The target is a tRNA-uridine aminocarboxypropyltransferase from Planctomycetaceae, possibly a single domain of it, and the starting design is an 82-residue minibinder.

Target: MSVSHPPTIIVVHPKERKSKCTVQSLRTREDFVFWKFPRKEPDKLTNYVRLGMGGPQISSADAESGLLVLDGTWRLAEKMEPAFEELPVRSLPAWETAYPRVSKQFDDPDSGLATIEAIFIAYQLMGYETEGLLEGYYWADEFLEKNRDQLS

Starting design: QEFKFPSKEDKEIYEALMKLTERVMAQKPPEEVRKEFFNYILSILFELLRETDDKDEKEFLRFLIKEMRRLARKYLGHFFWR

Backbone model:
């Protein structure tokens, strides 16, 4: 059975568009805590790592750590990052997104993973239970199919 | 608008990092190599940021991190989590 782990903290920028938020369904889960930026509770961040580029790839060695995720567009996540810069960073391998980004709006270019996809990959690599994690994600089946070679 | 560097040495470090990045990317390395390059540089910058208490050095490191992320978005495209 999976090892019990600290809750995953999702930090949400107040300007984040609801139509681009892929983690809304997680708000009902007890293993997820949502902070509306600039909310930060430093005493709750003991032994947490932050998901992002600029650190070792996340792995089962991180299984006892809590995970912090900045949810927002590139620009919004960049604005939140300084508030969490003390946390060690853990990176993801290059899995393929299934999230469609059909908009060509200049101020919201995003070609990477959706936040829910990033959390799923992190959980897979940490050895966390992923059952039900993608239930609210419309593109879950396409995401899993595109990355089937990584799921073995 | 240019960042106001705390020292000439910091400006030289920035320029060297930008030149190194340009030289590496001009070789058109495979996706895995590009990802590892940015991940490595950013990991060093974040570690330095956590180790320093100097306000000017923290602001310089934050500027470098922001610049490296801008370049990572340019050279990694859709295989990238921020």
């Amino acid at each position: 059975m999976s090892v019990s782990h600290p809750p995953t903290i999702i930090v949400v920028h107040p300007k984040e568009r609801k139509s681009k938020c892929t983690v809304q369904s997680l708000r009902t889960r007890e293993d997820f805590v949502f902070w509306k930026f600039p909310r930060k509770e430093p005493d709750k961040l003991t032994n947490y790592v932050r998901l992002g580029m600029g650190g070792p790839q996340i792995s089962s060695a991180d299984a006892e750590s809590g995970l912090l995720v900045l949810d927002g567009t590139w620009r919004l996540a960049e604005k939140m990052e300084p508030a969490f810069e003390e946390l060690p960073v853990r990176s993801l391998p290059a899995w393929e997104t299934a999230y469609p980004r059909v908009s060509k709006q200049f101020d919201d270019p995003d070609s990477g993973l959706a936040t829910i996809e990033a959390i799923f990959i992190a959980y897979q690599l940490m050895g966390y239970e992923t059952e039900g994690l993608l239930e609210g994600y419309y593109w879950a089946d396409e995401f899993l199919e595109k990355n089937r070679d990584q799921l073995s | 608008q240019e960042f106001k560097f705390p020292s000439k040495e910091d400006k030289e470090i920035y320029e060297a990092l930008m030149k190194l990045t340009e030289r590496v990317m001009a070789q058109k390395p495979p996706e895995e190599v590009r990802k590892e390059f940015f991940n490595y540089i950013l990991s060093i910058l974040f570690e330095l940021l956590r180790e320093t208490d100097d306000k000017d050095e923290k602001e310089f490191l934050r500027f470098l991190i922001k610049e490296m992320r801008r370049l990572a978005r340019k050279y990694l495209g859709h295989f990238f989590w921020r």

The binder's second helix lies along target loop residues M53, G54 and G55, while its third helix presents positive charges to target E78, E81 and E85. An aromatic tail rests W81 among target L51, V69, L92 and L113. All structures and binding changes here are computed, not measured. Each design edits the incumbent, the best design so far.

## Design 1: F80S/W81F

F80S/W81F probably makes no difference to binding, and the incumbent stays. In the tail, S80 gives up the phenylalanine's packing against target M53. F81 reaches less of the target than tryptophan does but retains target L51, L92, L113 and A118, suggesting that a smaller ring can serve this hydrophobic patch.

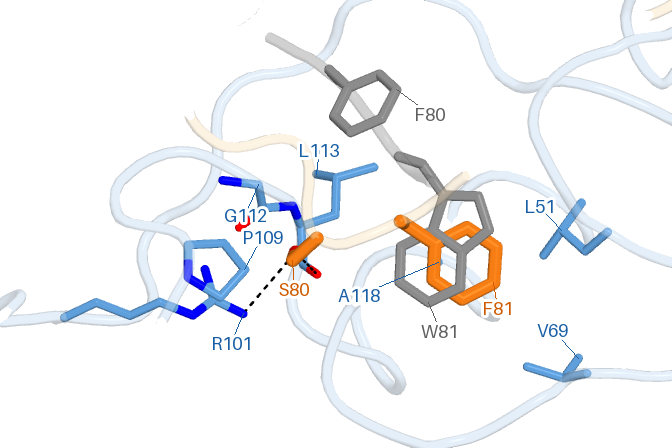
W81F and F80S near target L51, V69, L113 and A118, with old side chains gray, new ones orange and target residues blue. In every panel, a dashed line is a polar contact in that particular model; a bond that most other predictions lack is treated as absent in the text.

## Design 2: F79Y/R82F

The F79Y/R82F variant is predicted to outperform the incumbent, and replaces it. Y79 leaves target A94 and only grazes target S111 and G112. F82 loses the arginine's hydrogen bond to the target G72 backbone but still packs against target W74. A ring may suit that aromatic neighbour better, although neither edit is tested alone.

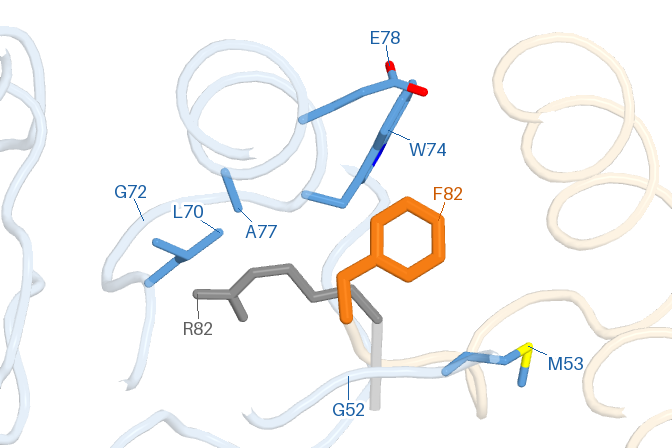
R82F beside target M53, L70, G72 and W74.

## Design 3: F63Y/K66R/W81A

Grafting F63Y/K66R/W81A onto the incumbent loosens its predicted grip, and the edits are dropped. On helix 3, position 63 has no lasting target contact with either ring, and position 66 merely brushes target E78 with either charge. The clearest change is in the tail, where A81 cannot reach target L113. Lost hydrophobic bulk is the likeliest cause.

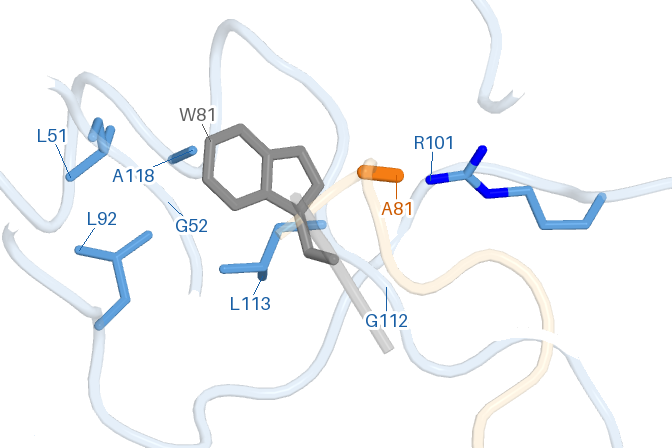
W81A among target L51, L92, L113 and A118.

## Design 4: F46Y/F80P

F46Y/F80P is modelled as about as effective a binder as the incumbent, which stays. On helix 2, Y46 keeps the packing against target G54, E81 and V89 and adds a hydrogen bond to that glutamate. P80 loses contact with target M53, while binder Y79 gains target W74. These changes may be minor or may cancel.

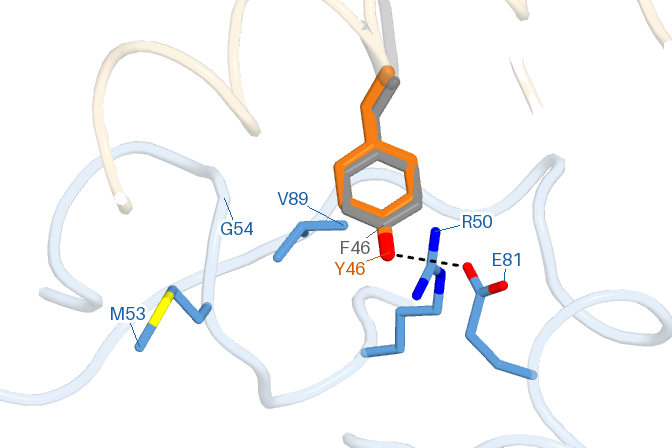
F46Y beside target G54, E81 and V89.

## Design 5: N39P/F46Y/I65Y

Against the incumbent, N39P/F46Y/I65Y is predicted to bind far more weakly, and is discarded. No reliable pose emerges. Binder N39, on helix 2, had hydrogen-bonded to the backbone of target G54 and G55; proline lacks that amide side chain and also strains helices. Y46 was tolerated in design 4, so suspicion falls on P39 or on Y65, which adds bulk to helix 3 near target E81.

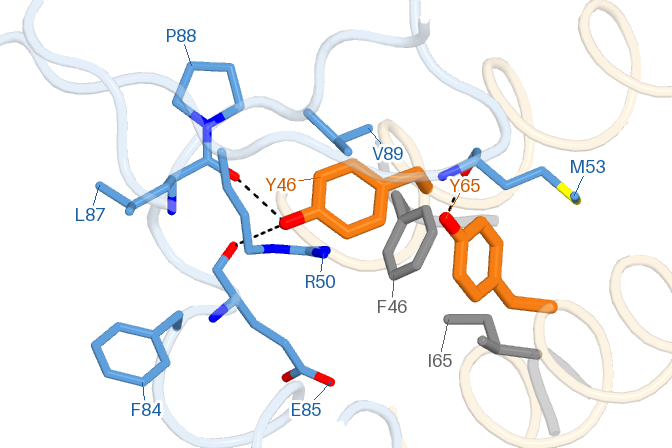
F46Y and I65Y near target R50, M53, E85 and V89.

## Design 6: L49M/R62A

With L49M/R62A, the modelled interaction is strongly disfavoured, and the incumbent stays. Both original residues meet target E85, L49 by packing from helix 2 and R62 through a salt bridge from helix 3. The variant has no dependable pose, but alanine cannot pair with a carboxylate, making the lost charge a plausible cause.

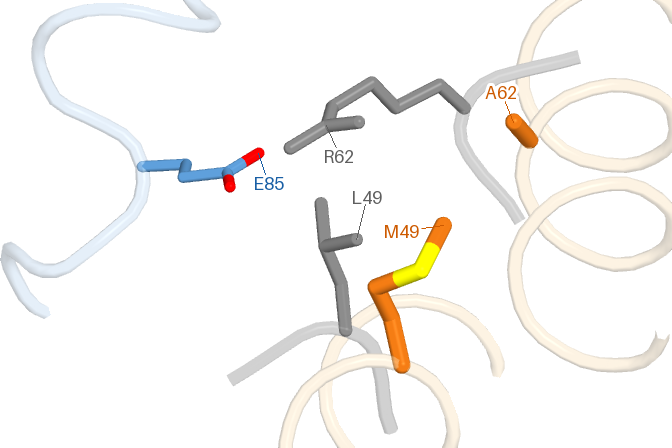
R62A and L49M around target E85.

## Design 7: N39S/F82M

N39S/F82M probably impairs binding severely, and is set aside. Again the model cannot place the binder with confidence. Serine may be too short to reproduce the asparagine's bonds to target G54 and G55, while methionine removes the ring lying against target W74. Either loss could matter.

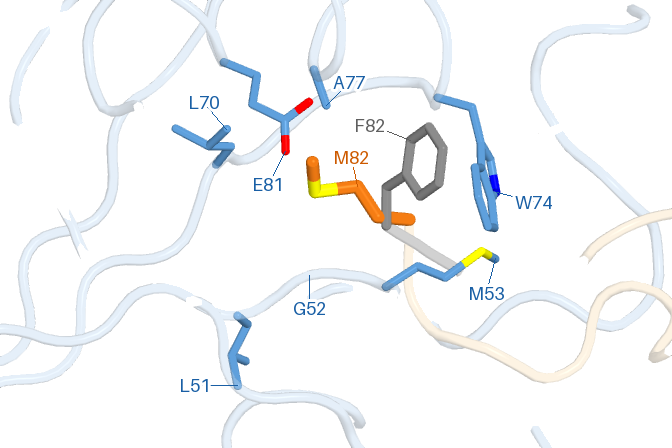
F82M near target M53, L70, W74 and A77.

## Design 8: K35F/S43A

In predicted binding, K35F/S43A surpasses the incumbent and takes its place. Both edits lie on helix 2. K35 only skimmed target A94, whereas F35 packs against target M53, a good hydrophobic partner. A43 keeps the serine's contact with target G54 and is better suited to a helix. Binder R50 also gains a hydrogen bond to the target L87 backbone. The credit cannot be divided between the edits.

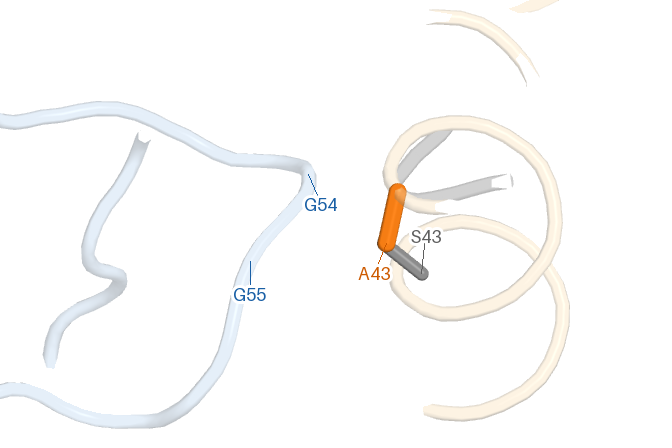
S43A against target G54 and G55.

## Design 9: N39Q/L42Q

Adding N39Q/L42Q is expected to loosen the incumbent's grip greatly, so neither edit is kept. The longer Q39 still bonds to target G54 but exchanges target G55 for S91. On the same helix, Q42 puts a polar amide against target M53, where leucine offered hydrocarbon. Binder R50 also loses its bond to target L87. Much of the contact survives, apparently with poorer geometry or chemistry.

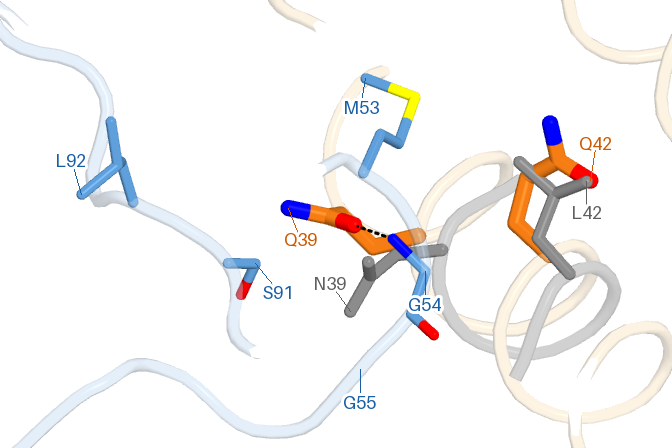
N39Q and L42Q near target M53, G54, G55 and S91.

## Design 10: K58E/R62I

As a variant of the incumbent, K58E/R62I is a far weaker predicted binder, and is rejected. Its pose is uncertain. K58 has no steady contact in the incumbent, but glutamate brings negative charge to the part of helix 3 facing target E85, and I62 removes the salt bridge to it. Together with design 6, this suggests that R62 matters.

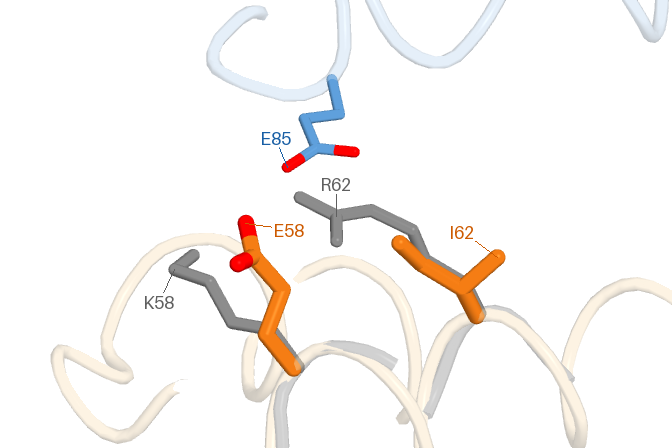
R62I and K58E near target E85, with the variant laid onto the earlier design's pose.

## Design 11: L42I/K58R/R69K

Set beside the incumbent, L42I/K58R/R69K is computed to bind more tightly, and becomes the new incumbent. I42 keeps target M53 and adds target G54, which binder F46 relinquishes. The longer R58 joins R62 in pairing with target E85. On helix 3, K69 retains the salt bridge to target E81 but loses target E78 and sits near the like charge of target R50. Binder A72 gains target M53. The added charge pairing and packing may outweigh the losses.

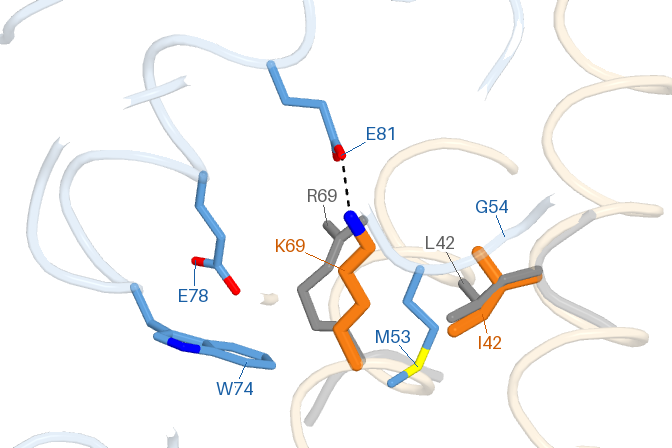
R69K and L42I near target M53, G54, E78 and E81.

## Design 12: H78K/F80P

Under H78K/F80P, the predicted interaction is essentially unaffected, and the incumbent remains. In the tail, K78 trades a backbone hydrogen bond with target G112 for a salt bridge with target E96. P80 gives up the phenylalanine's packing, now against target L92. The tail seems able to exchange these contacts at little cost.

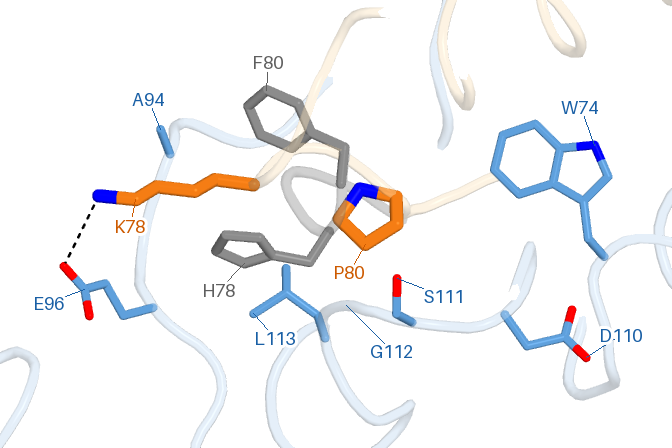
F80P and H78K near target W74, E96, G112 and L113.

## Design 13: Y40S/F80P

Y40S/F80P probably leaves binding much as it is, and is not adopted. Position 40, on helix 2, makes no persistent target contact before or after. P80 only grazes target L92, and packing also lapses between binder N39 and target M53 and between binder Y79 and target A94. Once more, the ring at 80 appears dispensable.

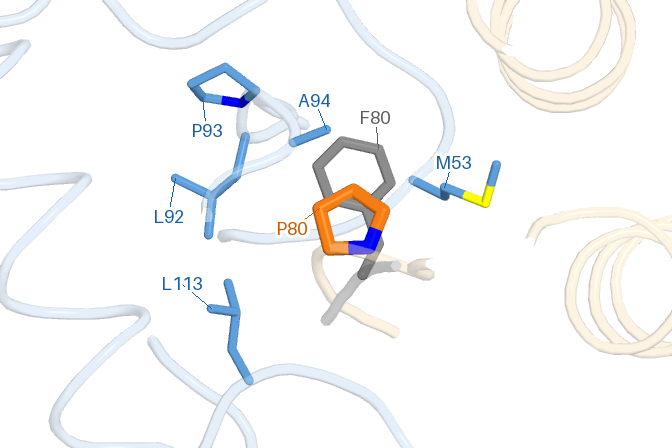
F80P near target M53, L92 and A94.

## Design 14: N39V/A43T

The N39V/A43T variant falls far short of the incumbent in predicted binding, and is dropped. V39 packs against target M53 but has no polar group for the target G54 and G55 backbone. T43 shifts from target G54 to G55 and hydrogen-bonds there, evidently without compensating. Binder F46 and L49 lose target E81 and E85 respectively, hinting that these branched side chains unsettle helix 2.

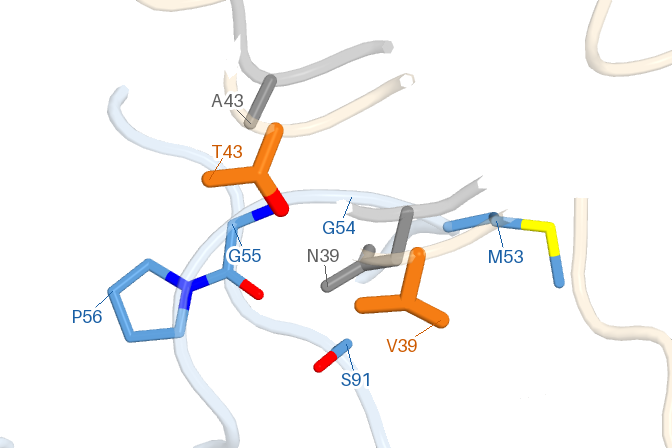
N39V and A43T beside target M53, G54 and G55.

## Design 15: N39T/A72Y

Grafting N39T/A72Y onto the incumbent sharply weakens its modelled hold, so the incumbent stays. T39 packs against target G54 and G55, but a main-chain bond to the latter replaces the asparagine's hydrogen bonds. On helix 3, the much larger Y72 still meets target M53. Binder K69 and R73 now contact that methionine too, while F35 loses it and A43 loses target G54, suggesting a less favourable seating.

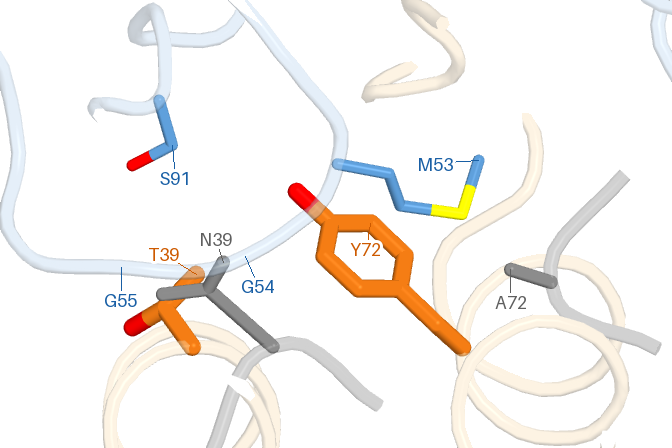
N39T and A72Y near target M53, G54 and G55.

## Design 16: K66L/A72S

K66L/A72S is predicted to bind about as well as the incumbent, which is retained. L66 packs against target E78 as lysine did, so charge seems unnecessary here. S72 touches target M53 and W74 only lightly, and binder G77 gains a backbone hydrogen bond to target S111.

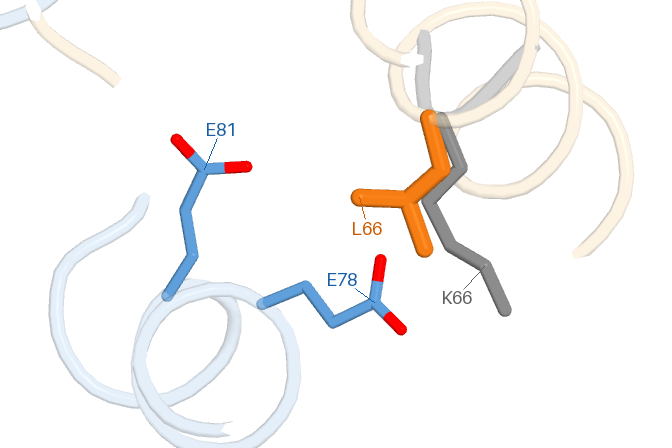
K66L near target E78 and E81.

## What this target wants

The best design is design 11, carrying K35F/L42I/S43A/K58R/R69K/F79Y/R82F. It is predicted to bind far better than the start, with a confidently modelled interface.

Final design: QEFKFPSKEDKEIYEALMKLTERVMAQKPPEEVRFEFFNYIIAILFELLRETDDKDEREFLRFLIKEMKRLARKYLGHYFWF

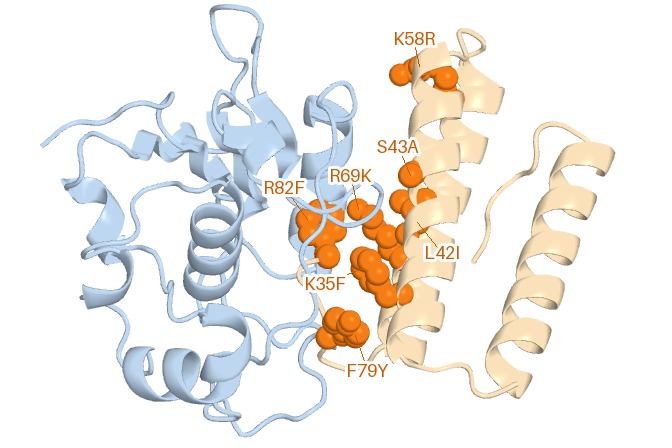
The whole final complex, with the target pale blue, the binder pale orange and side chains that differ from the start as orange spheres.

Along the target's M53–G55 loop, the predictions favour binder N39 bonding to the backbone, flanked by hydrophobic F35 and I42 and a small A43. Every design replacing N39 fares far worse in the model, although each also carries another edit. Binder F46 supplies a ring against target E81 and V89, and tyrosine appears acceptable there.

At the target's acidic patch, the predictions favour positive charge: binder R58 and R62 for target E85, and K69 for target E81. In the tail, they favour an aromatic at 81 for target L51, L113 and A118, and F82 against target L70, W74 and A77. Binder positions 40, 66, 78 and 80 appear tolerant.

The changes to avoid, on this computed evidence, are replacing N39, removing R62 and shrinking W81 to alanine. A polar residue at 42, an acid at 58 and added bulk at 43 or 72 are also suspect, though none is tested in isolation.